Engineer: The target is a DUF4304 domain-containing protein from Micromonospora.

Target sequence: MNRLHRDVLAPIGFERHGNSCTRTDNGLLREMRFYTPRWGDPATKGIQVFLSVRIMGLPEPLVEFRREALWTHLEPIRQLDEYPRPASEEPLPTELVDDVAGPGVAFLRHAVELQGFSRWAAEVHAQQGSWGPFRQVYPGGTAPLQAAAFAAAVAGDKALAHRIARAVITQEENPREVRDFRSELERVAP

Starting binder: GIEYDDDDLFSLYKNIQPYLPSRYSRREMIEAVREAAKEGAAAAKERLIEILEEGPNSEKVQQFIRVIESFSDDEISRFLEVAEEH

Folding the sequences together gives this model.
Amino acid sequence: MNRLHRDVLAPIGFERHGNSCTRTDNGLLREMRFYTPRWGDPATKGIQVFLSVRIMGLPEPLVEFRREALWTHLEPIRQLDEYPRPASEEPLPTELVDDVAGPGVAFLRHAVELQGFSRWAAEVHAQQGSWGPFRQVYPGGTAPLQAAAFAAAVAGDKALAHRIARAVITQEENPREVRDFRSELERVAP
Amino acid sequence: GIEYDDDDLFSLYKNIQPYLPSRYSRREMIEAVREAAKEGAAAAKERLIEILEEGPNSEKVQQFIRVIESFSDDEISRFLEVAEEH
Repeated sequence: MNRLHRDVLAPIGFERHGNSCTRTDNGLLREMRFYTPRWGDPATKGIQVFLSVRIMGLPEPLVEFRREALWTHLEPIRQLDEYPRPASEEPLPTELVDDVAGPGVAFLRHAVELQGFSRWAAEVHAQQGSWGPFRQVYPGGTAPLQAAAFAAAVAGDKALAHRIARAVITQEENPREVRDFRSELERVAP
Repeated sequence: GIEYDDDDLFSLYKNIQPYLPSRYSRREMIEAVREAAKEGAAAAKERLIEILEEGPNSEKVQQFIRVIESFSDDEISRFLEVAEEH
């Protein structure tokens, strides 16, 4: 999607690498990835847009890849499975351009830095995965609250990280998840 | 033959996440499929399909199952690698 990068994302500092546009700042990796699935029924071909914001600075790897991100798909805000794919040389769909430039960018830029990410992830948890026009931000369950704890820890706010961790442990019913979360958080904020 | 590249497998992995049964985390799905893969690629594909069948029955789930049924032995292995990276 060279035109979306050139006209929308490059002016706000995103760099393109293949079908992915990224910007790293203030401890966060922000990604918009464009995808034209070739799998499945040819009648379902279209454009999907993946949005993610990830915490930088975590030790790798984490169990469950919980380092780390809130992510979502853009197209469901219009109740679409996929945006229409234009024929070669045709303009991009107005809906795709508007959604990329509006709510897509808003999702990627909402958290300015790590403490803002921590508050945002806790809010997503409190709203059971919804945020703004996005009905489902992933991952589900306690994972956004876990990400909030990690962001606070990487930011150096151990008191906040500890407070959030108590909430995770209270709410998470899977003892394996609790064990893994405690172990992984200890590596980040001993 | 190989029909899907790593970007296709990434898209599939992300698209199935909303349809996994509530008792499966991504970690638990990956571990269950990898355990089945010790018995071979066919067992791995069957296990992944079984997991999706425990979740909501929808046209999209059936589409994903058809794609997974068509995987070569190499594609199921690469799917697991992509899932572990993301």

Analyst: Every structure and binding outcome here comes from computation rather than experiment.

Engineer: Any binding penalty from Glu84→Ala, in the binder's fifth helix?

Analyst: None; it's a predicted bonus, and this mutant becomes the incumbent. Alanine rests against target Phe65 as glutamate did, and a small nonpolar group probably suits that ring better. Elsewhere, binder Asp5 loses its salt bridge to target Arg38.

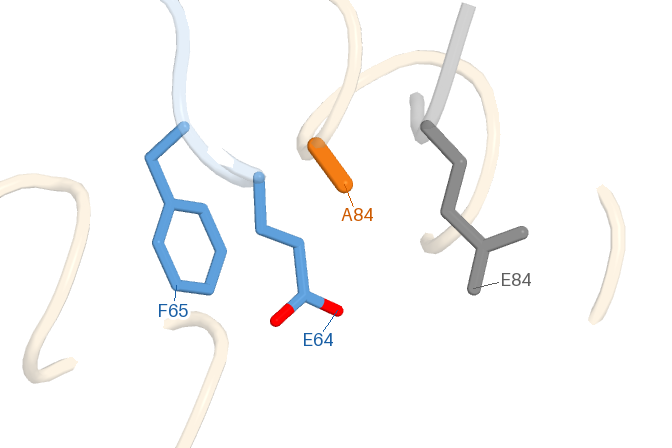
Glu84→Ala, with the old side chain gray, the new one orange, and target Glu64 and Phe65 blue. Throughout, dashed lines are the polar contacts of just the one model drawn; a bond that most other predictions lack is treated as absent in the text.

Engineer: True or false: Glu85→Arg, next door, would cost some binding.

Analyst: False; predicted binding improves, and the swap stays. Either side chain only grazes target Arg66, but binder Ala84 now meets target Glu64. Replacing a negative charge with a positive one may ease the approach to that acid.

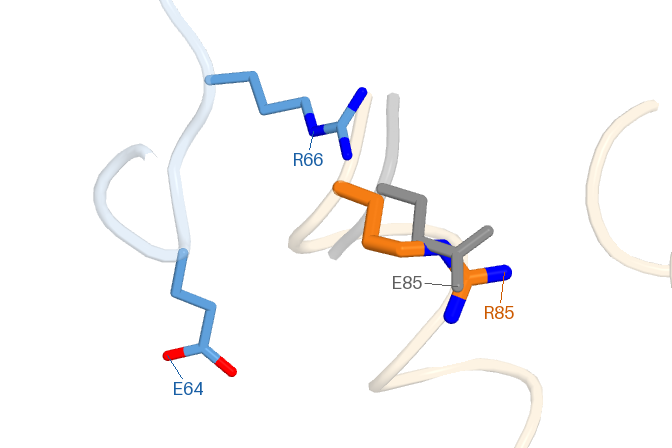
Glu85→Arg with target Glu64 and Arg66.

Engineer: What does Arg27→Ile, in the second helix, do to binding?

Analyst: It weakens predicted binding, so arginine stays. Isoleucine still touches target Phe65 but forfeits salt bridges to target Glu177 and Asp180. Those apparently outweigh arginine's uncomfortable proximity to target Arg67 and Arg176.

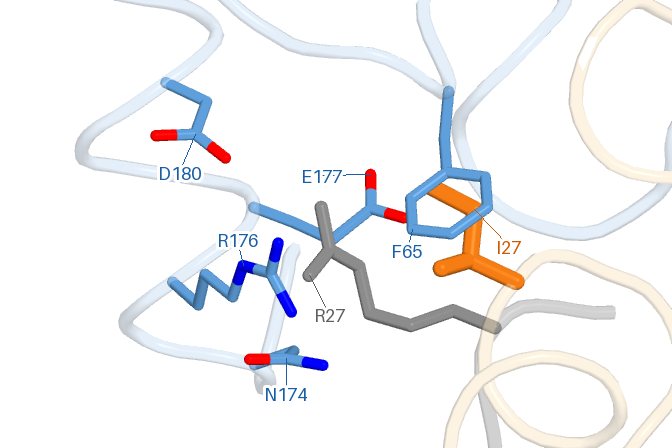
Arg27→Ile with target Phe65, Arg176, Glu177 and Asp180.

Engineer: With Ser11→Ala in the first helix and Lys60→Arg in the fourth, does the binder hold on any differently?

Analyst: Yes, it's predicted to hold on better, and both swaps join the incumbent. Ala11 keeps serine's contacts with target Tyr35 and Trp39 and adds Phe50, an aromatic setting that plausibly welcomes a methyl group. Position 60 shifts its salt bridge from target Glu82 to Asp81. Either swap could be responsible.

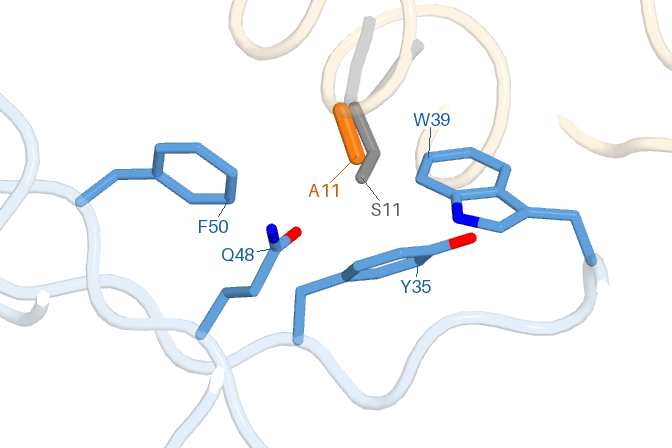
Ser11→Ala with target Tyr35, Trp39, Gln48 and Phe50.

Engineer: Any penalty from Asn15→His, in the first helix, together with Ala84→Ile?

Analyst: Yes, a large predicted penalty, so neither is kept. In the incumbent, Asn15 lies against target Trp39 and hydrogen-bonds to Gln48, while Ala84 bonds backbone to backbone with target Phe65. The mutant can't be placed reliably, so crowding at either site is only a guess.

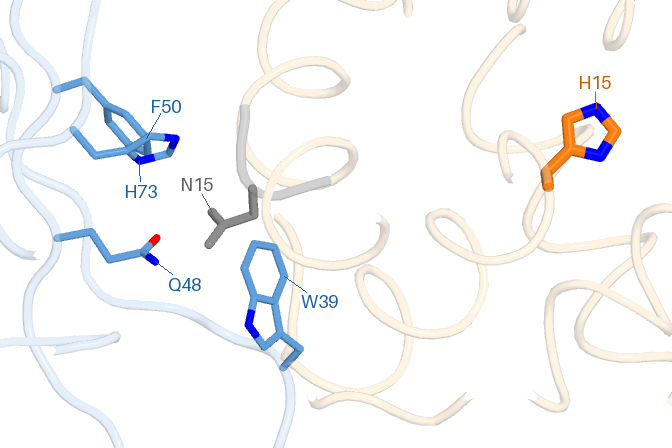
Asn15→His overlaid on the earlier design's pose, with target Trp39, Gln48, Phe50 and His73.

Engineer: True or false: Pro18→Leu in the first helix, with Arg34→Lys in the second, would cost binding.

Analyst: True, modelled binding drops, and the incumbent stands. Leucine keeps proline's contact with target Tyr138 and adds Trp71 and His73, but lysine loses arginine's salt bridge to target Glu64. Binder Gln17 also leaves target Tyr138. The two swaps' effects can't be separated here.

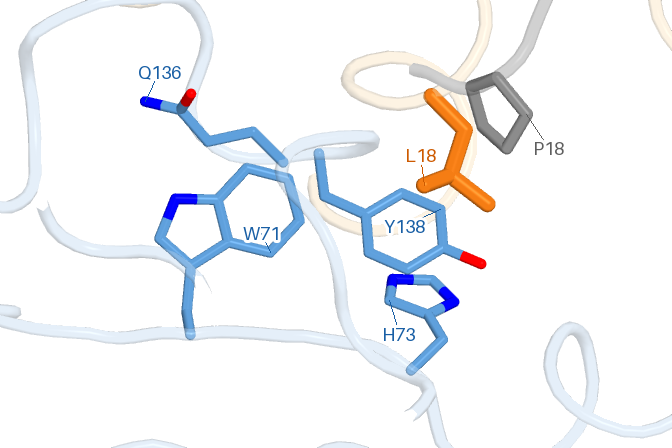
Pro18→Leu with target Trp71, His73 and Tyr138.

Engineer: What does Pro18→Tyr do by itself?

Analyst: It weakens predicted binding and is dropped. Tyrosine touches target His73 and Val137 and hydrogen-bonds to the His73 backbone, but binder positions 17 and 18 both lose target Tyr138. As with leucine, extra bulk may unsettle a fit that compact proline allows.

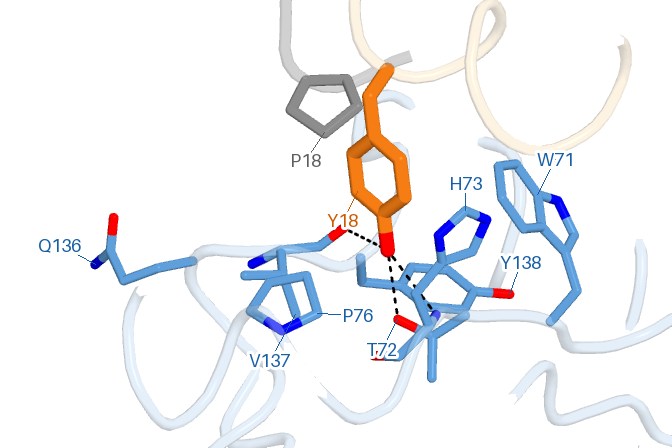
Pro18→Tyr with target Trp71, His73, Val137 and Tyr138.

Engineer: If we swap in Asn15→Leu and Tyr19→Asn, both in the first helix, does the hold change?

Analyst: Yes, the predicted hold is far weaker, so both are discarded. Leucine touches target Trp39 and Gln48, but its side chain can't supply asparagine's hydrogen bond to Gln48. Position 19 has no consistent target contact before or after, though losing tyrosine could disturb the binder's own fold.

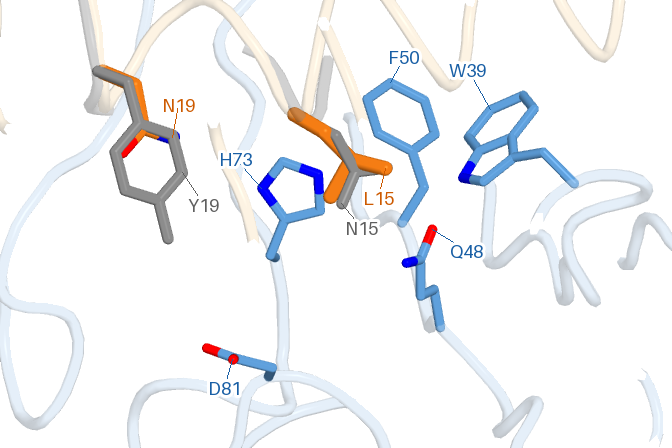
Asn15→Leu and Tyr19→Asn with target Trp39, Gln48, Phe50, His73 and Asp81.

Engineer: Any penalty from Arg34→Leu?

Analyst: Yes, a large one in the prediction, so Arg34 stays. No dependable bound arrangement emerges. Leucine can't form the salt bridge to target Glu64, which lysine also lost, suggesting that arginine's reach and charge both matter.

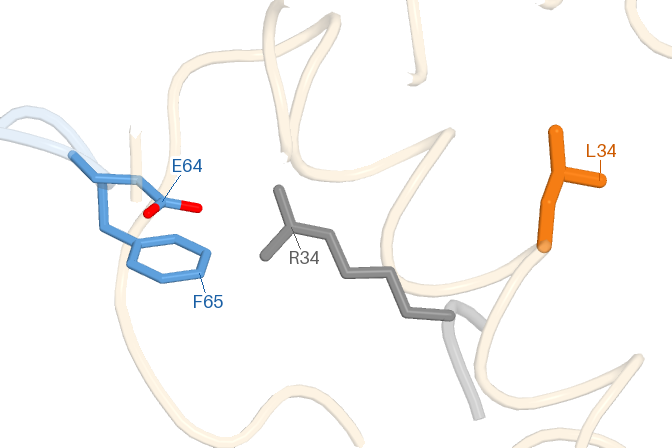
Arg34→Leu overlaid on the earlier design's pose, with target Glu64 and Phe65.

Engineer: True or false: Asp8→Ile, in the first helix, would cost binding.

Analyst: True, computed binding falls sharply, and the incumbent remains. Aspartate hydrogen-bonds to target Tyr35 and forms a salt bridge with target Arg38. Isoleucine's hydrocarbon side chain can do neither, a likely cause, although the mutant's placement is too uncertain to show its contacts.

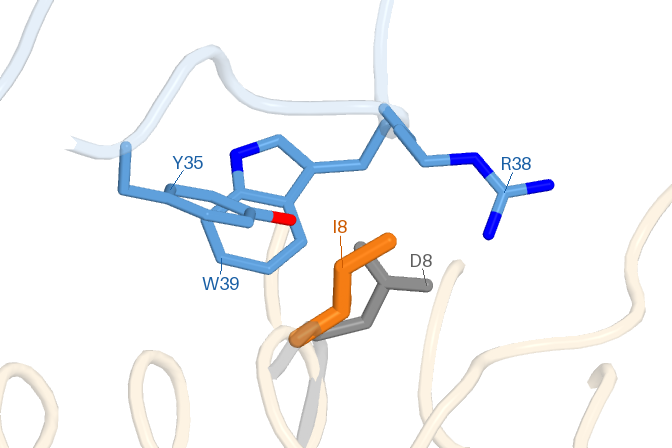
Asp8→Ile overlaid on the earlier design's pose, with target Tyr35, Arg38 and Trp39.

Engineer: What does Lys14→Gly, in the same helix, do to binding?

Analyst: It strengthens predicted binding, giving a new incumbent. Lysine lay against target Phe50 and Trp71 and had a backbone hydrogen bond with His73; glycine hardly reaches Trp71 or His73. However, binder His86 now meets target Phe50, and binder Ala84 gains contact with target Phe65 and a backbone hydrogen bond to Arg66. Removing lysine may make room for the binder's C-terminal end.

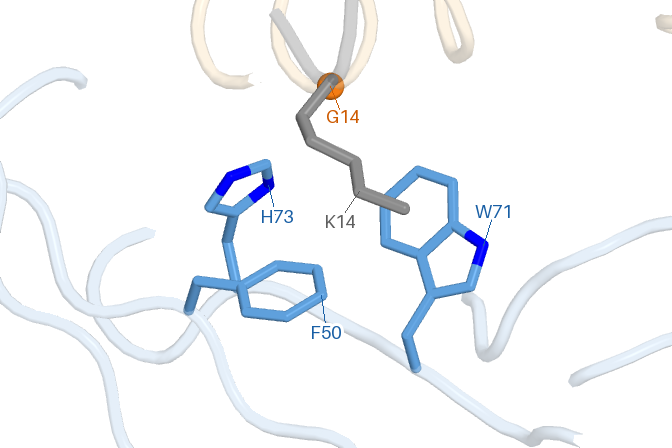
Lys14→Gly with target Phe50, Trp71 and His73.

Engineer: With Ile2→Tyr in the N-terminal loop and Arg26→Phe in the second helix, does the binder hold on differently?

Analyst: Yes, its predicted hold loosens, so neither carries forward. Tyrosine keeps isoleucine's contact with target Arg38 and adds a hydrogen bond. Phenylalanine loses arginine's hydrogen bond to the target Arg66 backbone and finds no lasting partner. Binder Ala84 and His86 also lose backbone hydrogen bonds, which may contribute.

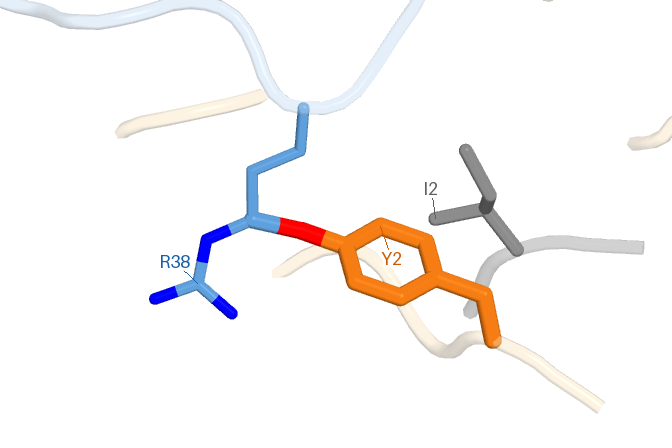
Ile2→Tyr with target Arg38.

Engineer: Any penalty from Arg26→Gln with Arg27→Tyr?

Analyst: Yes, a predicted penalty, and both arginines stay. Gln26 trades the bond to target Arg66 for contact with Pro139. Tyr27 still lies against target Phe65, Arg176 and Glu177, but a hydrogen bond to Asp180 replaces the salt bridges. Either trade could be costly.

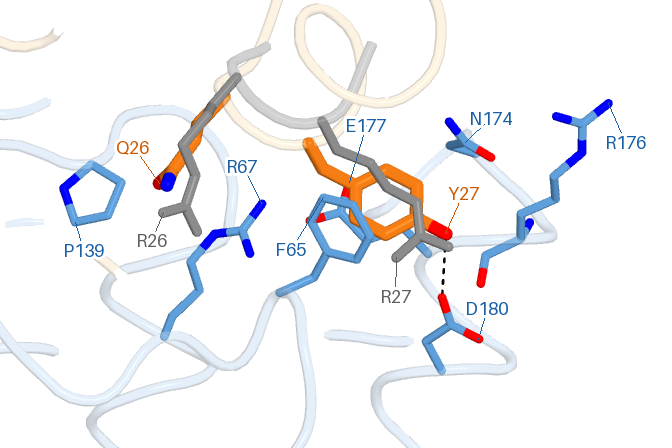
Arg27→Tyr and Arg26→Gln with target Phe65, Pro139, Arg176, Glu177 and Asp180.

Engineer: True or false: Arg27→Gln alone would cost binding.

Analyst: True, predicted binding declines, and the swap is dropped. Glutamine keeps target Phe65 and hydrogen-bonds to Arg67 and Asp180, but forms no salt bridges. Like the isoleucine and tyrosine mutants, it suggests that this acidic patch prefers a positive partner.

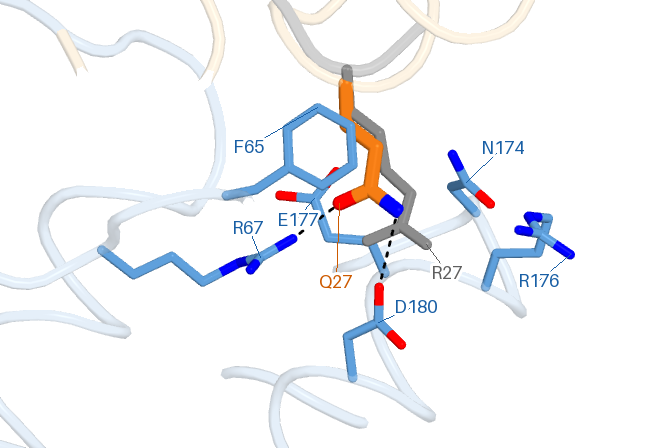
Arg27→Gln with target Phe65, Arg67, Glu177 and Asp180.

Engineer: What do Ala11→Ser and Arg85→Glu do together?

Analyst: They greatly weaken predicted binding, leaving the incumbent unchanged. Serine keeps target Tyr35 and adds hydrogen bonds to Trp39 and Gln48, while glutamate gives up target Arg66 and only brushes Arg67. Binder His86 loses target Phe50 and Arg54. A disturbed C-terminal end may outweigh the new bonds, but neither reversal is isolated here.

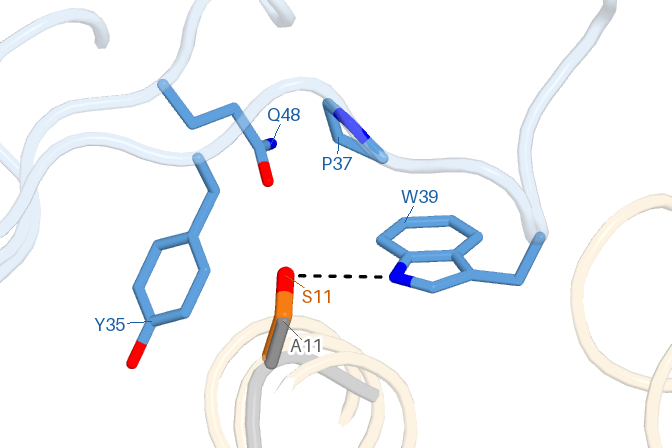
Ala11→Ser with target Tyr35, Trp39 and Gln48.

Engineer: Which design comes out best overall?

Analyst: The one carrying Ser11→Ala, Lys14→Gly, Lys60→Arg, Glu84→Ala and Glu85→Arg. It's predicted to bind far better than the starting binder, with a confidently modelled interface.

Final binder: GIEYDDDDLFALYGNIQPYLPSRYSRREMIEAVREAAKEGAAAAKERLIEILEEGPNSERVQQFIRVIESFSDDEISRFLEVAARH

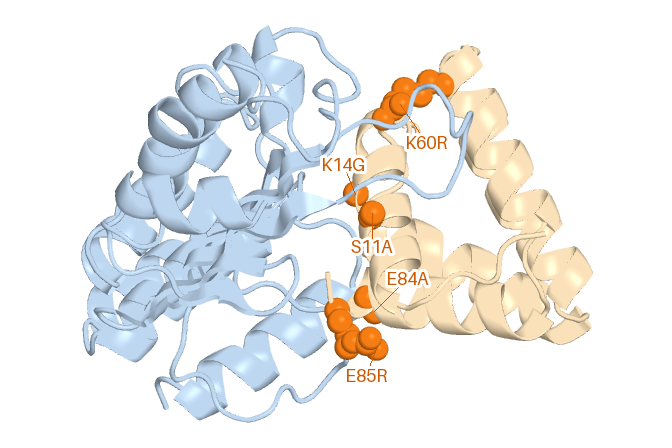
The final complex, with the target pale blue, the binder pale orange and side chains that differ from the start as orange spheres.

Engineer: What does this target want from a binder?

Analyst: The predictions favor matched charges: binder Asp8 against target Arg38, Arg27 against target Glu177 and Asp180, and Arg34 against target Glu64. Along the target's aromatic surface, they favor compact binder residues, namely Gly14 and Pro18 and, on evidence from paired swaps only, Ala11 and hydrogen-bonding Asn15. Binder Arg26 and Arg60 have similarly indirect support. Near the target's Glu64 to Arg66 loop, binder Ala84 and Arg85 are preferred over glutamates.

They disfavor neutralizing the charged anchors, enlarging binder position 18, and changes that loosen the binder's C-terminal contacts. An added hydrogen bond is no guarantee, since several mutants gain one and still lose predicted binding.